The surface this binder covered was a stretch of exposed loop backbone, flanked by aromatic and aliphatic side chains and edged with charges. It belonged to a SUKH-4 immunity protein from Streptomyces.

The target sequence was: MKPLTPNEELHQESLDELRRSEAFDVLFDEQQKLWFALGEFLPLSETKAEWAELTLSPELLRCSLRFKRISGQWRLAGSPSELAGEFSLPHFYKALIGAAPRPTSDASESDRQLFSELRIIDSTPRDATGQAAFVRIQSGKDHLEIWYQDRDLYDPVTNSQACVRTCLSYCDYLDALRLTKGTFGWQLLFADVTLQDALQHRAEKLSEMIDTFPAAFPAHDYTALTERLEARL

The starting design, a 78-residue minibinder, was: MSEEEVIELGREIFRLLQEELGDKYDIKVALVKSKAESDDSSVSVEVDRPSEDEIDIVITINTEKEEFHILVFLRRLR

Predicted structure:
């Protein structure tokens, strides 16, 4: 078995933290076998023309995980609280070759263009909540945008596709995932949104995460996430 | 086999699969190059089904200097 990279060890430890914690019921977790390193792929531009112009940064190549998929599904144990989370993260190359999400039939041309460029990097298939995060693949861009879709972002006038851009890079997404463990809605802490009205229940669960996780995972510092939550209240 | 020959093989595999199965499957082909682990020349094939709708095929080609993988991804069209 090939040794894990440092970042792969951190993600393995993140799952182990969940499994060791008495605060959480782990309903599912998965760490699929190591696949190819992202940097080992050779471009076949004729079979995927948009990738012929894609340049992957050295940072992305170093932070990417070789697990074919890594997933976790959990909830807070023994509590009337419904604090819960899920993540399901494919290998980055599997994300690139995956299907683009489909916009609704009333999508504007700019929304159709955006959605054609998105590839799923994280989702909640076991809970089936419909939440997903995406990388945006654009020719000539070396910084990949990360987008987040949540049905509670829906607004018929301002956000018919229920999708927002985050400030995360892919590597920052992975780092934040280790802290949040996939708590439903955690990506909103990195988007330009206010957690009010339809999103207020997200604020409530994210507050519960901030109240619970520092004691459950004492090796991690939640100060920055707390500040992000407070700024969006 | 040279890297150029493996690339052409990958293209031919894509072309043939697209012709035969393209009305039923979305088909993608990728290549991976690694340093050879052995001096032996060989070809092997592995097949995996990540889901009911997906088939992954890995063709591994070992040469004296390099190990190549041709990856074929099939996803059933609805």
């Amino acid at each position: 078995m090939k040794p894990l990279t440092p970042n792969e060890e951190l993600h393995q430890e993140s799952l182990d933290e969940l499994r060791r914690s008495e605060a959480f019921d782990v309903l599912f977790d998965e760490q699929q076998k190591l696949w190819f390193a992202l940097g080992e792929f050779l471009p076949l531009s004729e079979t995927k023309a948009e990738w012929a112009e894609l340049t992957l940064s050295p940072e992305l190549l170093r932070c990417s995980l070789r697990f074919k998929r890594i997933s976790g599904q959990w909830r807070l144990a023994g509590s009337p609280s419904e604090l819960a989370g899920e993540f399901s993260l494919p290998h980055f190359y599997k994300a690139l070759i995956g299907a683009a999400p489909r916009p609704t039939s009333d999508a504007s041309e700019s929304d159709r263009q955006l959605f054609s460029e998105l590839r799923i990097i994280d989702s909640t298939p076991r809970d089936a909540t419909g939440q997903a995060a995406f990388v945006r693949i654009q020719s000539g861009k070396d910084h990949l945008e990360i987008w987040y879709q949540d049905r509670d972002l829906y607004d018929p006038v301002t956000n018919s596709q229920a999708c927002v851009r985050t400030c995360l890079s892919y590597c920052d997404y992975l780092d934040a995932l280790r802290l949040t463990k996939g708590t439903f809605g955690w990506q909103l802490l990195f988007a330009d949104v206010t957690l009010q009205d339809a999103l207020q229940h997200r604020a409530e669960k994210l507050s519960e995460m901030i109240d619970t996780f520092p004691a459950a995972f004492p090796a991690h510092d939640y100060t920055a996430l707390t500040e992000r939550l407070e700024a969006r209240l | 086999m040279s890297e150029e020959e493996v690339i052409e093989l990958g293209r031919e595999i894509f072309r043939l699969l697209q012709e035969e199965l393209g009305d039923k499957y979305d088909i993608k082909v990728a290549l991976v190059k690694s340093k050879a682990e052995s001096d032996d020349s060989s070809v092997s094939v592995e097949v995996d089904r990540p889901s009911e709708d997906e088939i992954d095929i890995v063709i591994t080609i070992n040469t004296e200097k390099e190990e190549f993988h041709i990856l074929v991804f099939l996803r059933r069209l609805r």

Nobody measured binding here; every structure and effect was a computational prediction.

At the outset, the binder's first strand paired with the target's backbone at Glu40 and Leu42. Its first helix lay against target Leu42, Leu44 and Glu46, and its fourth strand covered Trp35, Phe36, Phe41 and Ile97. Each mutant was compared with the parent, the best design up to that point.

The first mutant, V29I, was predicted to bind about as well as the starting design. On the binder's first strand, Val29 had rested against target Leu44, whereas isoleucine only grazed Thr47. Binder Ile7 and Leu31 also slipped off Leu44. The extra methyl group offered no apparent benefit, and the parent stayed.

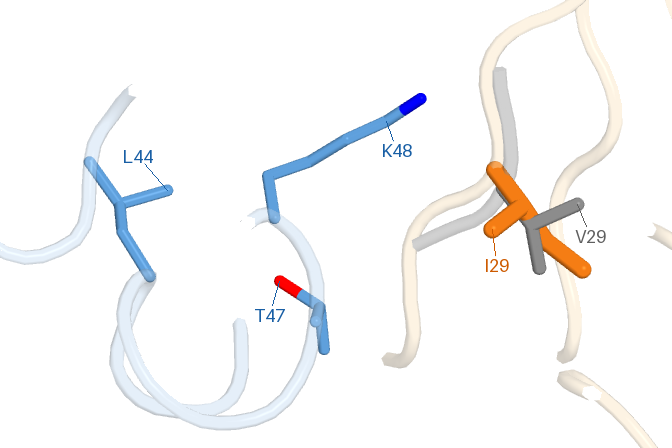
V29I near target Leu44, Thr47 and Lys48, with the old side chain in gray, the new in orange and target residues in blue. These views use one predicted model apiece and draw its polar contacts as dashes; the text follows the consensus of the predictions, so the two can differ.

Q18D/L31V was predicted to bind better and became the parent. Binder position 18, in the first helix, made no lasting target contact either way. On the first strand, Val31 gave up leucine's packing against target Leu42 but kept the backbone hydrogen bond to it and the contact with Leu44. Binder Val29 gained a backbone bond to target Ser45. Valine suits strands and may have improved the pairing, although neither mutation was tested alone.

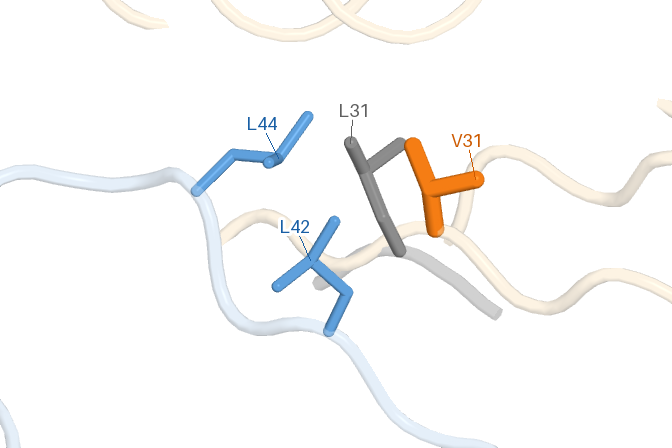
L31V beside target Leu42 and Leu44.

With I7V/R11V/A30W, predicted binding got worse. The short valines in the binder's helix lost their hold on target Leu42 and Leu44. On the first strand, Trp30 reached target Phe41, Trp51, Tyr93, Leu96 and Ile97, far beyond alanine's light touch, but neighbouring Val29 lost its backbone bonds to Leu44 and Ser45. Added bulk may have come at the expense of strand pairing.

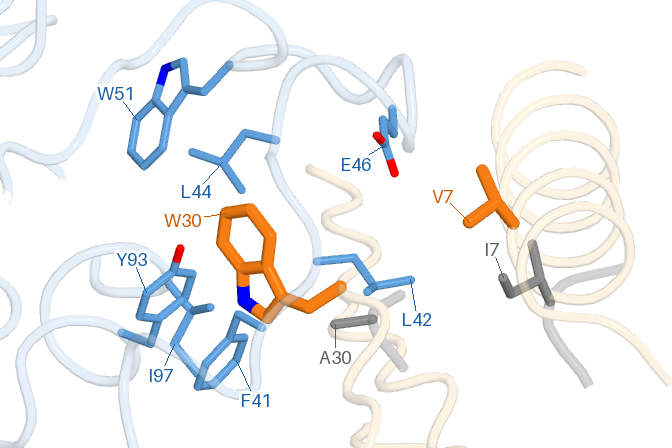
A30W and I7V among target Phe41, Leu42, Leu44, Trp51, Tyr93 and Ile97.

I27H/K33R/L71W was predicted to bind far worse. Binder Ile27, in a loop, and Lys33, on the first strand, had been peripheral, while Leu71 on the fourth strand had sat against target Phe36 and Phe41. Tryptophan might have crowded those rings, but the mutant could not be placed reliably, so the cause remained uncertain.

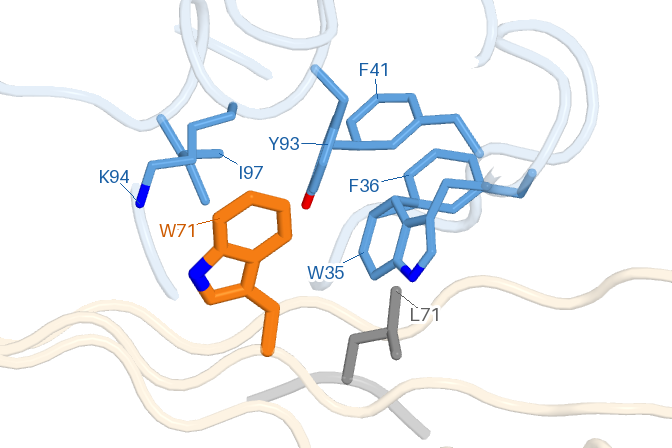
L71W with target Trp35, Phe36, Phe41 and Tyr93.

The single mutation G10R weakened predicted binding. In the binder's helix, glycine had just brushed target Leu44, and arginine formed a salt bridge with Glu46. However, binder Ile7 and Arg11 came away from Leu44, and Phe14 from Ser45. An exposed charge pair apparently could not repay the disturbed helix packing.

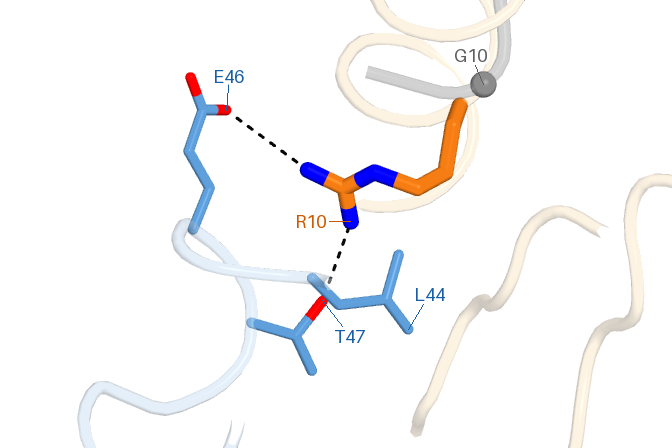
G10R near target Leu44, Glu46 and Thr47.

V29L/V31A was also predicted to bind worse. Binder Val29 had hydrogen-bonded through its backbone to target Leu44 and Ser45, but leucine made only glancing contacts. Ala31 kept its backbone bond to target Leu42 and packed there instead of on Leu44. Both replacements favor strands less than valine does, which may have loosened the pairing.

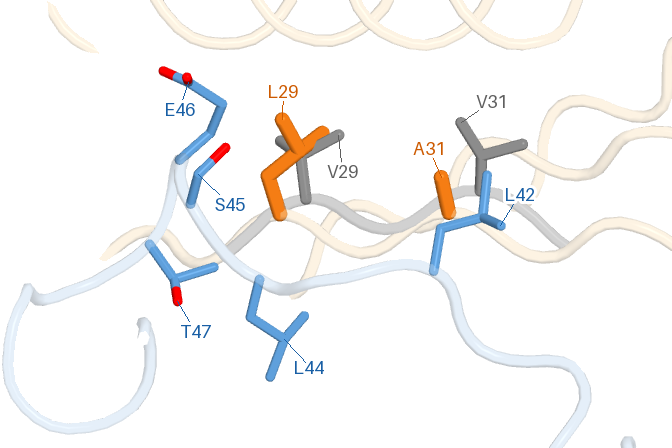
V31A and V29L along target Leu42, Leu44, Ser45 and Thr47.

For V32T, predicted binding hardly moved, and the parent was retained. Threonine lay against target Phe36, Glu40 and Phe41, just as valine had. The two have similar branched shapes, which suggested that shape mattered more than polarity at this first-strand position.

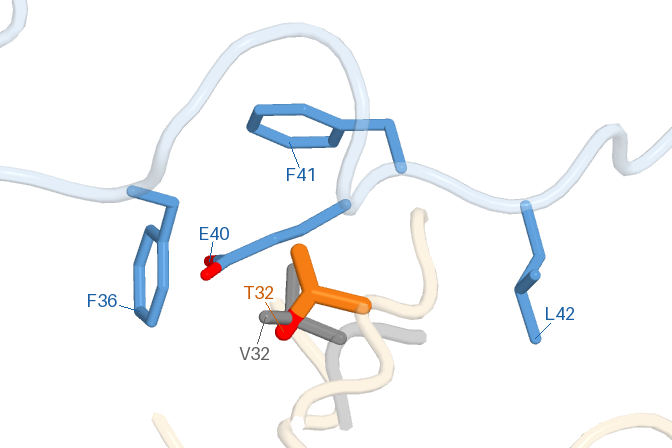
V32T against target Phe36, Glu40 and Phe41.

Next came S34Q/H69F/F73D, which was predicted to bind better and replaced the parent. On the binder's first strand, Gln34 reached further than serine, packing against target Phe36 and hydrogen-bonding to Glu40. On the fourth, Phe69 took over histidine's contact with Phe36, offering a less polar ring. Asp73 gave up phenylalanine's contacts with target Trp35 and Tyr93, stayed against Ile97 and formed a salt bridge with Lys94.

The binder also shifted, so that its Arg11 paired with target Glu46 while Val29 lost its backbone bonds to Leu44 and Ser45. With so much moving together, no one mutation could take the credit.

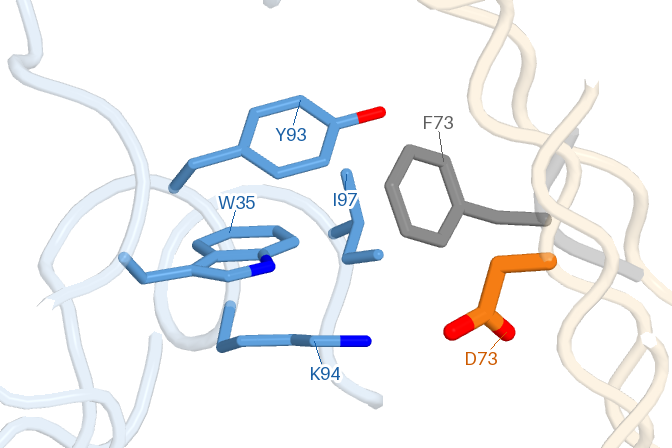
F73D near target Trp35, Tyr93, Lys94 and Ile97.

E3A/R75M was predicted to bind much worse. In the binder's helix, Glu3 had leaned on target Leu42, which alanine scarcely reached. On the fourth strand, Arg75 had hydrogen-bonded to the backbone of target Ile97 and lain against Gly98 and Ala99. Methionine lacks arginine's hydrogen-bond donors and made no stable contact. Either loss could have contributed.

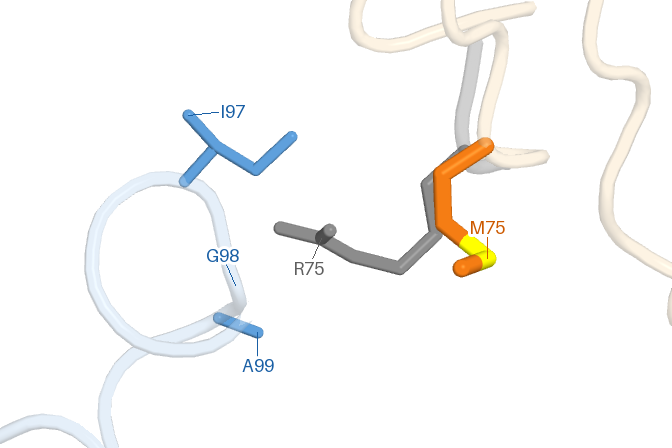
R75M beside target Ile97, Gly98 and Ala99.

Predicted binding improved with K28P, which was carried forward. In the loop before the binder's first strand, lysine had lain against target Ile97 and the like-charged Lys48. Proline kept both contacts and added Trp51. Binder Val29 regained its backbone bond to target Leu44 and formed another to Thr47. Proline probably helped by removing repulsion and stiffening the entry to the strand.

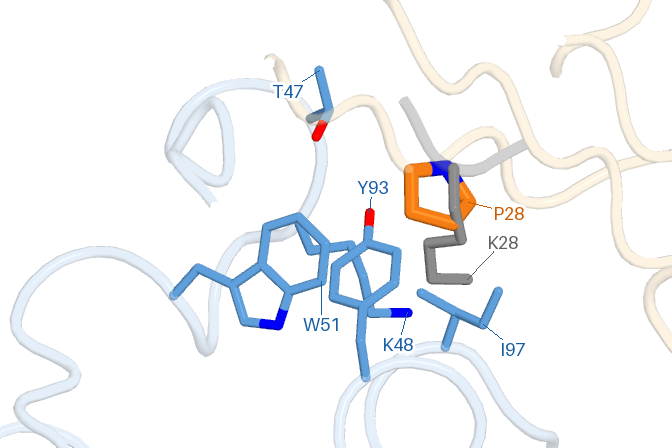
K28P among target Thr47, Lys48, Trp51, Tyr93 and Ile97.

E3W/P28L/A30P caused a large drop in predicted binding. The binder shifted, and its Trp3 met target Glu46, which Arg11 abandoned. Binder Leu28 touched target Lys94 and Ile97, leaving proline's partners Lys48 and Trp51. Pro30 added target Trp35 and Phe41 to alanine's contact with Tyr93. Proline restricts the backbone and lacks an amide hydrogen, so what suited the loop may have distorted the strand.

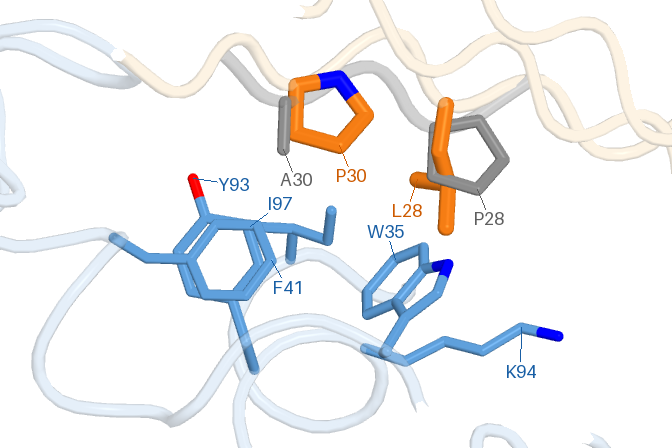
A30P and P28L with target Trp35, Phe41, Tyr93, Lys94 and Ile97, the old binder laid onto the new pose.

A30R/V31I/R75K was predicted to bind far worse too. Binder Arg30 stretched beyond target Tyr93 to Phe41, Trp51 and the backbone of Leu42. Ile31 added packing on target Leu42 and Leu44, and Lys75 settled on Ile97, whereas arginine had been near Lys94. Yet binder Pro28 left target Lys48, and Val29 lost its backbone bond to Leu44. A large, charged residue among aromatic rings was one plausible cause.

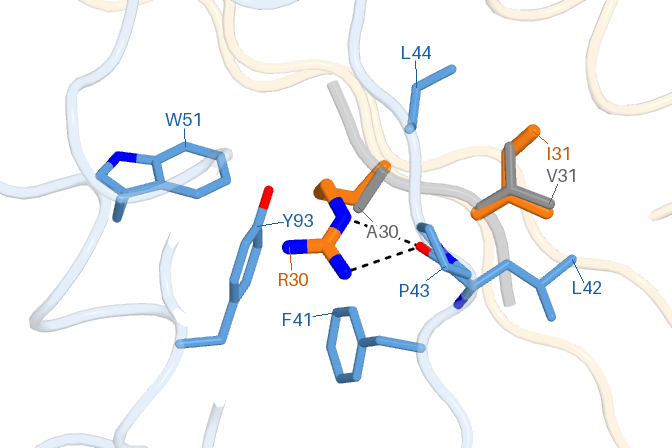
A30R and V31I near target Phe41, Leu42, Leu44, Trp51 and Tyr93.

For Q34K/R75Y, the prediction was again much worse binding. Binder Lys34 lost glutamine's hydrogen bond to target Glu40 and its contact with Phe36, and brought a positive charge near Lys2. Tyr75 rested on target Ile97, while binder Pro28 came away from Lys48 and Trp51. Repulsion and lost packing may both have mattered.

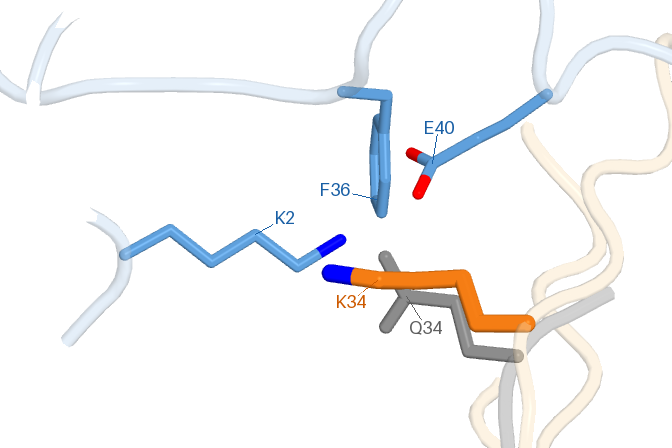
Q34K near target Lys2, Phe36 and Glu40.

G10H/I27K/R75E was predicted to bind far worse as well. Binder Gly10 and Ile27 had only skimmed target Leu44 and Thr47, respectively. Replacing binder Arg75 with glutamate might have complemented target Lys94, but no trustworthy arrangement of the complex emerged, leaving no contacts to explain the result.

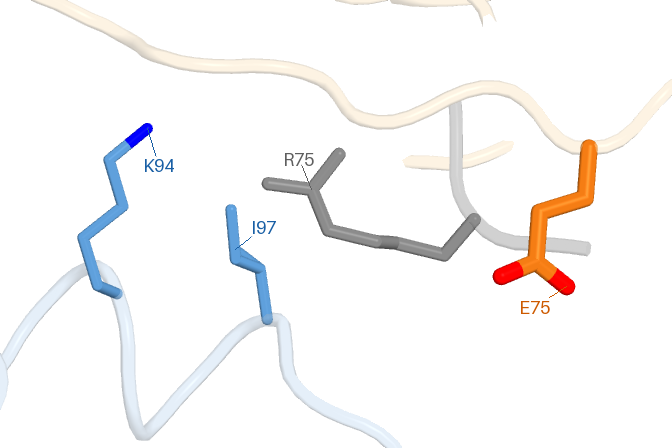
R75E near target Lys94 and Ile97, with the mutant laid onto the parent's pose.

I7M/D26T left predicted binding essentially unchanged and was not kept. In the binder's helix, flexible Met7 reached target Leu44 as well as isoleucine's partner Leu42. In the loop, Thr26 lost aspartate's salt bridge to target Lys48. The gain and loss may have cancelled.

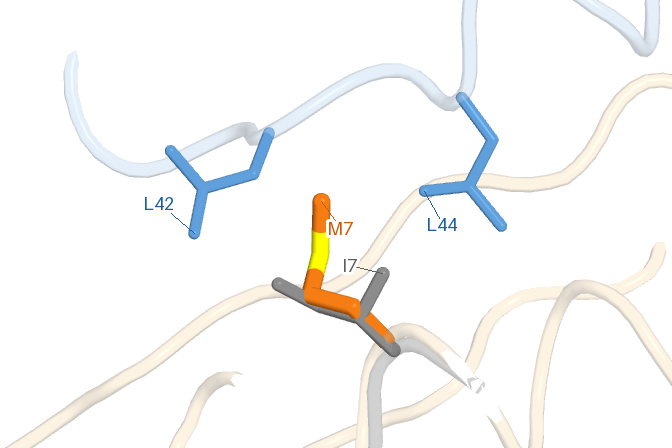
I7M against target Leu42 and Leu44.

The best design therefore carried Q18D/K28P/L31V/S34Q/H69F/F73D. It was predicted to bind far better than the starting design, with a confidently modelled interface.

Its sequence was: MSEEEVIELGREIFRLLDEELGDKYDIPVAVVKQKAESDDSSVSVEVDRPSEDEIDIVITINTEKEEFFILVDLRRLR

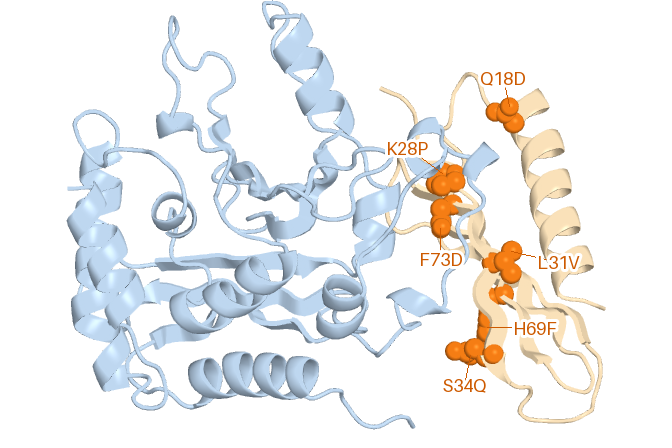
The final complex, with the target in pale blue, the binder in pale orange and the mutated side chains as orange spheres.

So what did this target want? The predictions favored a binder strand paired with the backbone of target Leu42 and Leu44, with valines at binder positions 29 and 31, alanine at 30 and, most directly supported, proline at 28. Target Trp35, Phe36 and Phe41 were covered by binder Leu71, Phe69 and a small branched residue at 32. Around this core, the favored design set binder Gln34 against target Glu40, Arg11 against Glu46, Ile7 against Leu42, and Asp56 and Asp73 near Lys94.

The predictions argued against arginine at binder position 10, lysine at 28 and, less directly, lysine at 34 and bulk or proline at 30. Every mutant replacing binder Arg75 was predicted to bind far worse, though each carried other mutations and the contacts did not fully explain the pattern. Above all, new side-chain contacts were a poor guide by themselves, since they often came at the expense of existing packing or backbone pairing.